The target is a tail assembly chaperone from Carnobacterium, or possibly one domain of it.

Target sequence: MLELNTGSKTFEVKFNLKALMKVNSEFSNIENGKSNDDGASVAYVQLLTGNDKTLVDVIKLCANPKVSESEVEQAIENYVEGNSDNEEAYKEFFNLIIEEFKNSRFFGKKAKDIQAQMTKQKEMILAQDPQTEKSKEKLDSMEYILTLMKQEK

Its binding site is largely helical, with a hydrophobic patch bordered by polar side chains and loops. The binder is a 93-residue minibinder with three helices.

Starting binder sequence: DRERERERDREAERIQRELLQLAFFAMIVLFNNGSFGEGEDVEDFLQEQRDELQEALEAAEANGGFLPIIYFARFAIDELDEAIEAARRRRRR

Computed backbone of the complex, before any changes:
Amino acid sequence: MLELNTGSKTFEVKFNLKALMKVNSEFSNIENGKSNDDGASVAYVQLLTGNDKTLVDVIKLCANPKVSESEVEQAIENYVEGNSDNEEAYKEFFNLIIEEFKNSRFFGKKAKDIQAQMTKQKEMILAQDPQTEKSKEKLDSMEYILTLMKQEK
Amino acid sequence: DRERERERDREAERIQRELLQLAFFAMIVLFNNGSFGEGEDVEDFLQEQRDELQEALEAAEANGGFLPIIYFARFAIDELDEAIEAARRRRRR
Repeated sequence: MLELNTGSKTFEVKFNLKALMKVNSEFSNIENGKSNDDGASVAYVQLLTGNDKTLVDVIKLCANPKVSESEVEQAIENYVEGNSDNEEAYKEFFNLIIEEFKNSRFFGKKAKDIQAQMTKQKEMILAQDPQTEKSKEKLDSMEYILTLMKQEK
Repeated sequence: DRERERERDREAERIQRELLQLAFFAMIVLFNNGSFGEGEDVEDFLQEQRDELQEALEAAEANGGFLPIIYFARFAIDELDEAIEAARRRRRR
């Protein structure tokens, strides 16, 4: 459970079913009435790539009780300032949010499925002749992406 | 001056992040490709993703981008091109 503080207000960040529905609605590209199914996947990718707006938006959508965007921004600032001796406090906070996403019963399957598919892509590239320059470029890219998704140092 | 350098570095980071997001999203779309219906809507959607990704790639290449992200974007474009061609073949049948 992750709890944040604006200075005047405390709220929890919960990756529950209600939050999943909100994230799917907010982040899906809806054309011709098509599905909101990929919204959580879009949010995940944007979080992994360090999108600050998505961090704020996802926290807002997962907040209980409800909070404004400015309240989320203040809470993040308070967290980072509360860890002022840690130059990586914001990055580590970002990673805490990603970890909560991955550990959710409702959001985590999407992260797990994406990681499994990327791993499969890497395996397919390795089954080809890895001595070509294009194969090496593909492998470099897949290793970078998988490292990012696993949050390895 | 140093402030101008910092602004250029921030812009380059934005460009790389956008490229990575688009390439990563394209791969997620392709992972769900077996769930796509048939028709012009599928082909048009994939083409839009491909065109947007190509523009982002050109911007990143112009700004001396990070090679693993550039390679990932090129890989994603190649996969999109294959999926677009496959969608065209299905529509003709």

Every structure and binding outcome here comes from computation, and none from measurement. Each variant changes the binder and is compared with the current lead, which at first is the starting design.

Problem: Would changing glutamine 21 to glutamate leave the binder holding the target any differently?

Solution: No, essentially no differently, by prediction. In the first helix, Gln21 touches the target's Gln46 and Thr49 and hydrogen-bonds to Asn51. Glutamate, similar in shape, keeps that bond and adds one to Thr49 but loses Gln46. The current lead stays.

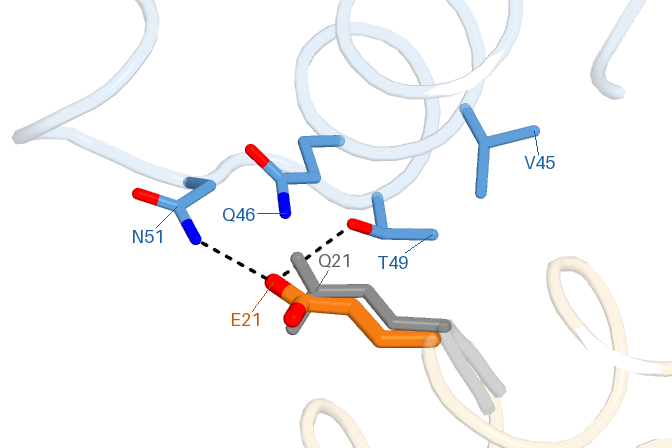
Glutamine 21 to glutamate near the target's Gln46, Thr49 and Asn51, with the old side chain gray, the new one orange and target residues blue. Here and below, any dashes link polar atoms that lie close in one sampled model; a bond that most other predictions lack is treated as absent in the text.

Problem: Would phenylalanine 24 to valine, with phenylalanine 75 to valine, tighten or loosen the grip?

Solution: Loosen it greatly, the prediction says. Phe24, in the first helix, lies against the target's Val45, Leu48, Ile114, Met118, Ile145 and Met149. Phe75, in the third, meets the target's Ile125, Lys138 and Met142. The variant cannot be placed reliably on the target. Valines may leave too much space unfilled, though neither can be blamed alone. Both are dropped.

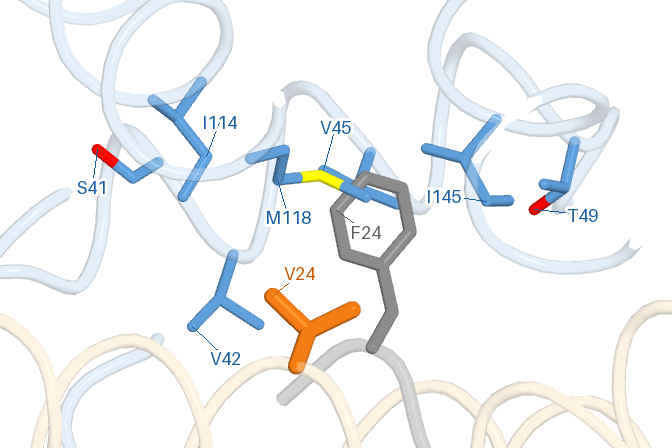
Phenylalanine 24 to valine near the target's Val45, Ile114, Met118 and Ile145.

Problem: If I change phenylalanine 31 to leucine and phenylalanine 72 to valine, does binding go down?

Solution: Yes, predicted binding drops sharply. Phe31, in the first helix, covers the target's Gln117, Met118 and Gln121. Phe72, in the third, contacts the target's Met118, Ser141, Met142 and Ile145. No dependable bound arrangement emerges, perhaps because both rings around Met118 are lost together. The current lead stays.

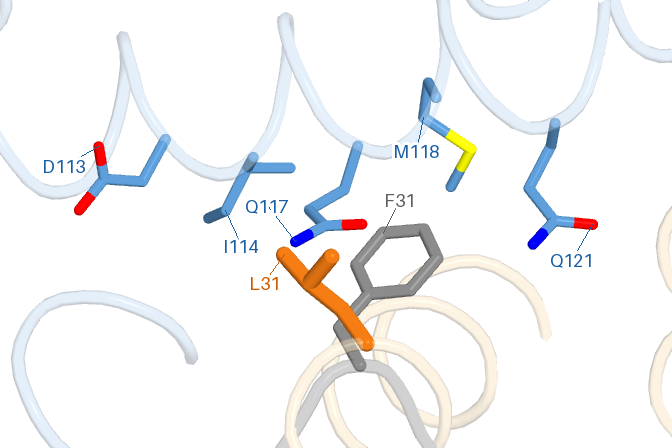
Phenylalanine 31 to leucine, overlaid on the earlier design's pose, near the target's Gln117, Met118 and Gln121.

Problem: After changing phenylalanine 24 to leucine, how well does this binder bind?

Solution: Probably better than before, as modelled. Of the ring's broad set of target partners, leucine keeps only Val45 and Ile145, so the contacts do not explain the gain. A smaller, flexible hydrophobic side chain may simply fit more comfortably. This variant becomes the current lead.

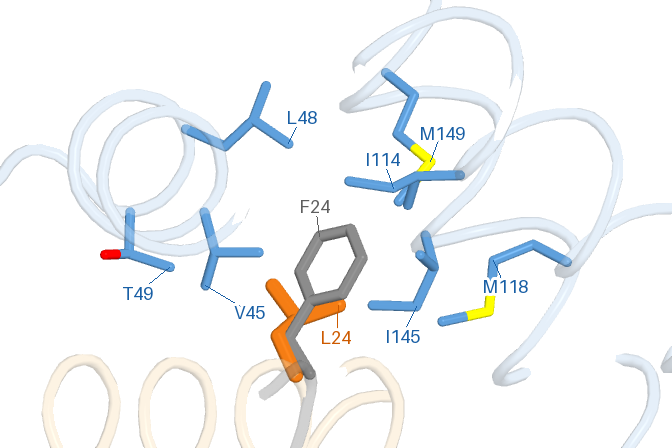
Phenylalanine 24 to leucine among the target's Val45, Leu48, Ile114, Met118, Ile145 and Met149.

Problem: What verdict describes the binding consequence of leucine 24 to phenylalanine with tyrosine 71 to histidine?

Solution: Decline, by prediction. The restored ring again reaches the target's Leu48, Met118 and Met149. In the third helix, His71 touches the target's Glu137 as tyrosine does, while the binder's Phe72 loses the target's Ser141. Undoing the leucine plausibly explains the decline, though histidine may contribute. Neither is kept.

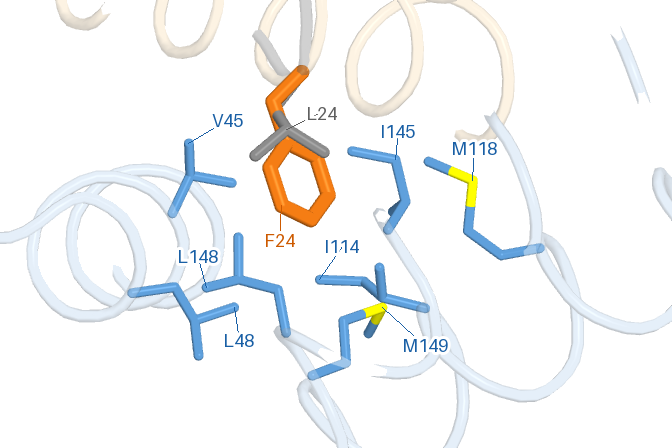
Leucine 24 to phenylalanine near the target's Val45, Leu48, Met118, Ile145 and Met149.

Problem: Would phenylalanine 72 to leucine, with phenylalanine 75 to valine, make the binder bind any differently?

Solution: Yes, far more weakly in the model. These rings sit a helical turn apart and share the target's Met142, with Phe72 also reaching Met118 and Ile145, and Phe75 reaching Ile125. Without them the binder finds no convincing position. Hydrophobic character alone seems insufficient for this pair, and the current lead stays.

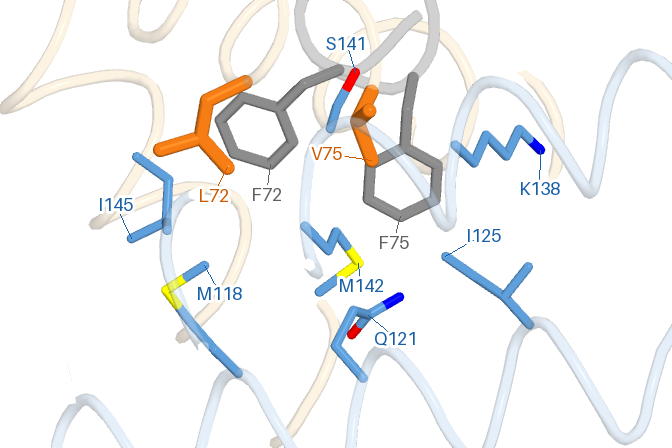
Phenylalanine 72 to leucine and phenylalanine 75 to valine near the target's Met118, Ile125, Met142 and Ile145.

Problem: Would glutamine 21 to glutamate, with phenylalanine 25 to asparagine, tighten or loosen the grip?

Solution: Tighten it, by prediction. In the first helix, Phe25 rests against the target's Asn29 and Val42, whereas Asn25 hydrogen-bonds to Asn29. Glu21 keeps the bond to the target's Asn51 and trades one to Thr49 for one to Gln46. The binder's Ile28 gains the target's Asp38 and Val42, while Phe75 loses the target's Ile125. Glutamate alone made little difference earlier, so asparagine is the likelier cause, perhaps by suiting this polar edge. Both enter the current lead.

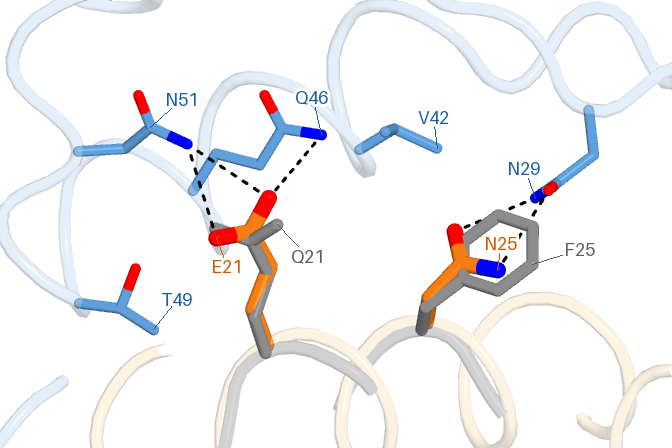
Glutamine 21 to glutamate and phenylalanine 25 to asparagine near the target's Asn29, Val42, Gln46 and Asn51.

Problem: If I change valine 42 to histidine and phenylalanine 45 to tyrosine, does binding go down?

Solution: No, predicted binding goes up. Both sit in the second helix, facing a target loop. Valine only grazes the target's Glu31 and Asn32, but histidine lies against Glu31 and hydrogen-bonds to it. Tyr45 keeps the old ring's contact with Glu31, and the binder's Asp41 gains a backbone hydrogen bond to the target's Asn32. A donor beside an acidic side chain plausibly helps, though the replacements are not separated here. Both are carried forward.

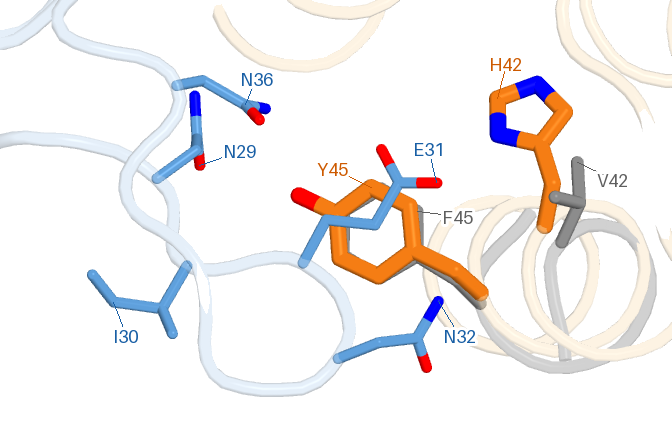
Valine 42 to histidine and phenylalanine 45 to tyrosine near the target's Asn29, Glu31 and Asn32.

Problem: After changing arginine 17 to glutamine and phenylalanine 75 to tyrosine, how well does the binder bind?

Solution: Probably about as well as before, as computed. In the first helix, Arg17 merely brushes the target's Thr49 and Gly50, while glutamine hydrogen-bonds to the Thr49 backbone. Tyr75 keeps the ring's contacts, reaches the target's Ile125 and bonds to Gln121. The new bonds may only replace bonds to water. Neither is kept.

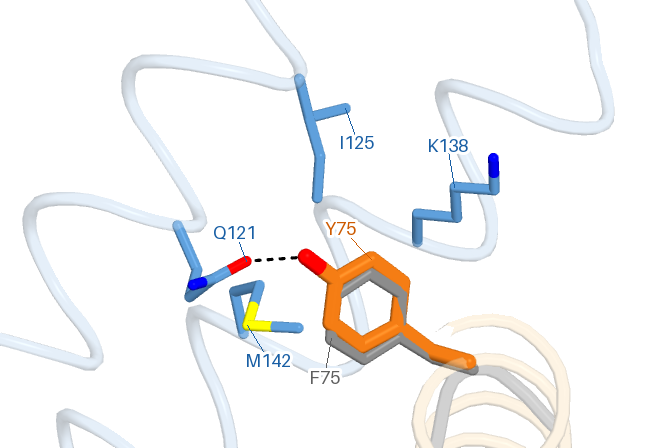
Phenylalanine 75 to tyrosine near the target's Gln121, Ile125, Lys138 and Met142.

Problem: What is the binding consequence of aspartate 41 to serine with phenylalanine 75 to tyrosine?

Solution: None, by prediction. In the second helix, Ser41 keeps aspartate's backbone hydrogen bond to the target's Asn32 and adds another to the same residue. Tyr75 again bonds to the target's Gln121. A backbone bond may care little which side chain accompanies it. The current lead stays.

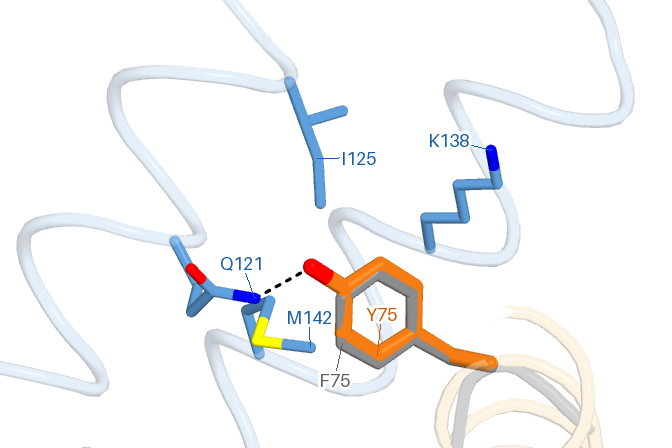
Phenylalanine 75 to tyrosine beside the target's Gln121, Ile125, Lys138 and Met142.

Problem: Would phenylalanine 75 to tyrosine, with glutamate 79 to leucine, change how strongly the binder binds?

Solution: No, the prediction is essentially unchanged. Tyr75 repeats its bond to the target's Gln121, and the binder's Met27 gains the target's Met118 and Gln121. Position 79, in the third helix, hardly reaches Gln121 with either side chain, so leucine probably has little to bury. Both are dropped.

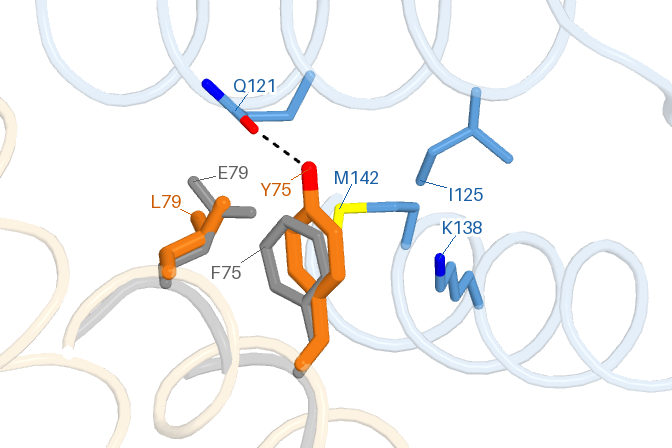
Phenylalanine 75 to tyrosine and glutamate 79 to leucine near the target's Gln121, Ile125 and Met142.

Problem: Would phenylalanine 36 to lysine tighten or loosen the grip?

Solution: Neither, according to the model. This binder loop position makes no lasting target contact with either side chain, which probably explains why a charge can replace a ring. The current lead stays.

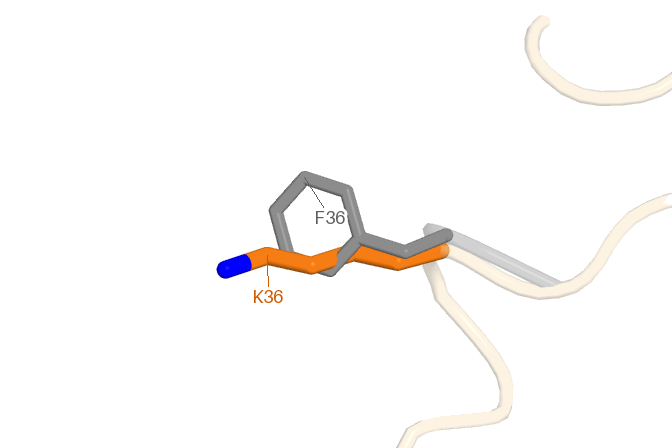
Phenylalanine 36 to lysine, with no target residue near enough to draw.

Problem: If I change leucine 20 to arginine and glutamate 21 to methionine, does binding go down?

Solution: Yes, it is predicted to drop. In the first helix, Arg20 retains leucine's contact with the target's Thr49 and bonds to its backbone. Met21 keeps the target's Gln46 but loses Thr49 and the hydrogen bond to Asn51. That lost bond, or a charge beside the hydrophobic patch, could be responsible. Neither replacement is kept.

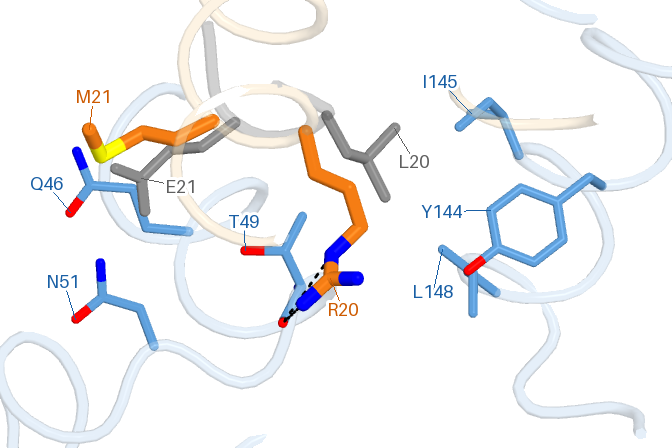
Leucine 20 to arginine and glutamate 21 to methionine near the target's Gln46, Thr49 and Asn51.

Problem: After changing arginine 17 to glutamine and glutamate 79 to leucine, how well does the binder bind?

Solution: Probably much as before, by prediction. Gln17 comes closer than arginine, touching the target's Thr49 and bonding to the Gly50 backbone. Leu79, like glutamate, only skims the target's Gln121. Both positions seem peripheral, and the current lead stays.

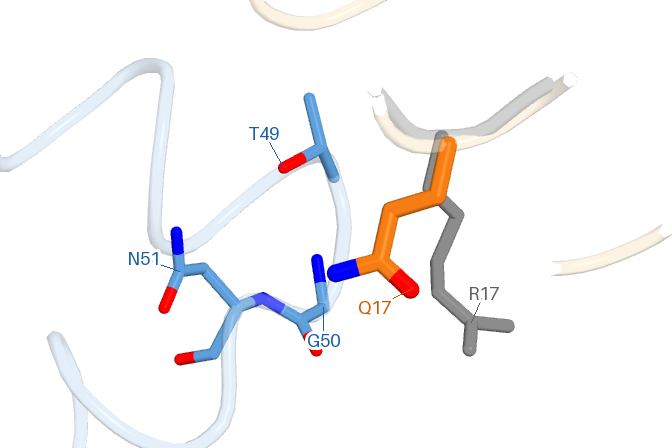
Arginine 17 to glutamine near the target's Thr49, Gly50 and Asn51.

Problem: Which verdict sums up the binding consequence of tyrosine 45 to phenylalanine with tyrosine 71 to asparagine?

Solution: None, as modelled. Phe45 still touches the target's Glu31 and Asn71 its Glu137, though the binder's Phe72 loses the target's Ser141. The hydroxyl at 45 appears dispensable, which points toward His42 for the earlier gain. Both are dropped.

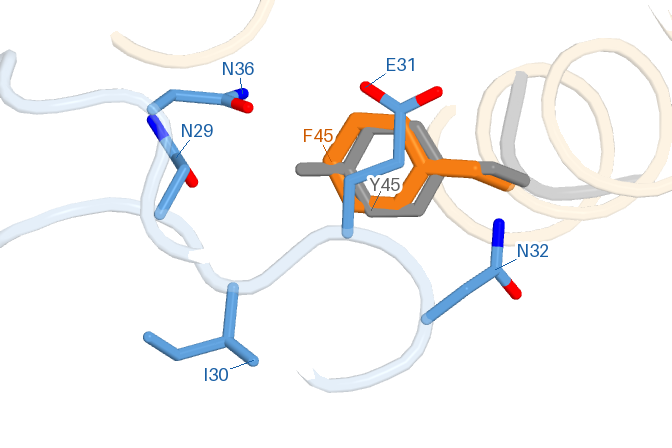
Tyrosine 45 to phenylalanine near the target's Asn29, Glu31 and Asn32.

Problem: Would tyrosine 71 to asparagine alone make the binder bind any differently?

Solution: No, predicted binding is about the same. Contact with the target's Glu137 persists, and the binder's Phe72 again loses the target's Ser141. Position 71 evidently needs no ring, and the current lead stays.

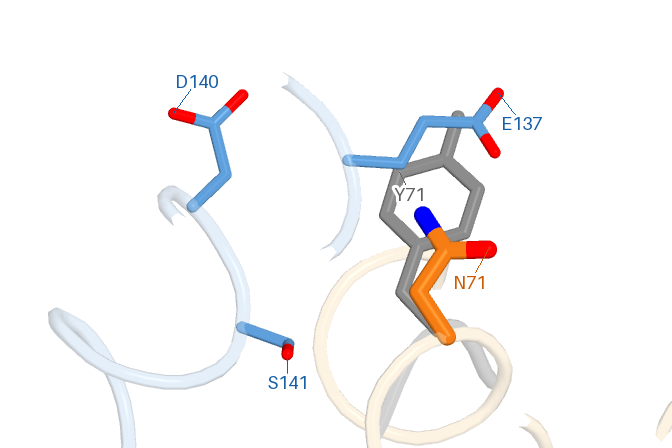
Tyrosine 71 to asparagine near the target's Glu137, Asp140 and Ser141.

Problem: Would glutamate 21 to glutamine, with tyrosine 71 to phenylalanine, tighten or loosen the grip?

Solution: Neither, the model suggests. Gln21 keeps the bond to the target's Asn51 and adds one to Thr49, while Phe71 still meets the target's Glu137. Hydrogen bonding at 21 seems to matter more than charge. Neither is kept.

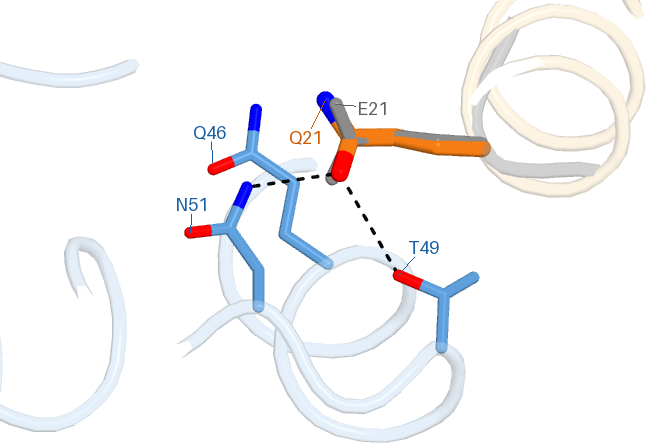
Glutamate 21 to glutamine near the target's Gln46, Thr49 and Asn51.

Problem: If I change valine 29 to leucine, does binding go down?

Solution: No, it holds steady in the prediction. From the first helix, leucine reaches the target's Asn29, which valine scarcely meets. The binder's Tyr45 also bonds to Asn29, and its Phe36 touches the target's Asn36. However, the binder's Asn32 loses its bond to the target's Asp38, and Phe75 loses the target's Gln121. Gains and losses may cancel, and the current lead stays.

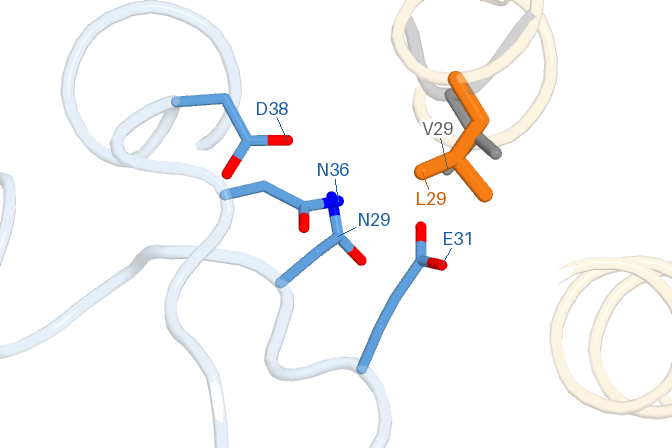
Valine 29 to leucine near the target's Asn29, Glu31, Asn36 and Asp38.

The best design overall carries Glu21, Leu24, Asn25, His42 and Tyr45. It is predicted to bind far better than the starting design, with a confidently modelled interface.

Final binder sequence: DRERERERDREAERIQRELLELALNAMIVLFNNGSFGEGEDHEDYLQEQRDELQEALEAAEANGGFLPIIYFARFAIDELDEAIEAARRRRRR

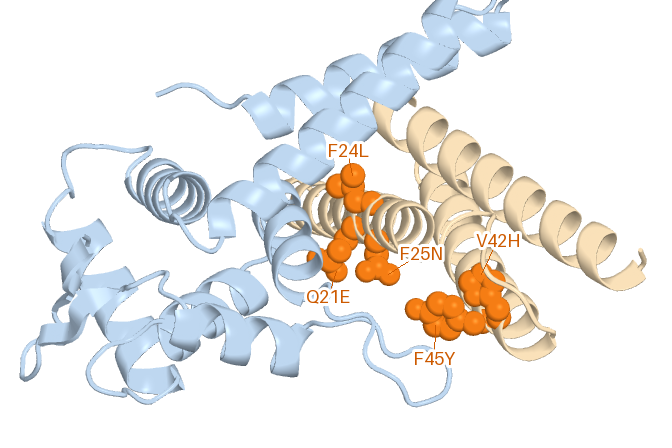
The final complex, with the target pale blue, the binder pale orange and side chains that differ from the start as orange spheres.

For this target, the predictions favor a hydrophobic center with well-matched polar edges. The center has leucine rather than phenylalanine at binder position 24, against the target's Val45 and Ile145, with the binder's Ile28 alongside. Rings at 31, 72 and 75 cover the target's Met118, Gln121 and Met142, and tyrosine also serves at 75. The binder's Phe66, Pro68 and Ile69 surround the target's Tyr144, although no variant tests them.

At the edges, the predictions favor glutamate or glutamine at 21 for the target's Asn51, asparagine at 25 for its Asn29, and histidine at 42, beside a ring at 45, for its Glu31. Binder positions 17, 29, 36, 41, 71 and 79 look more forgiving. The predictions argue against shrinking the central rings in pairs, and against combining arginine at 20 with methionine at 21. Extra contacts or hydrogen bonds do not by themselves promise stronger predicted binding.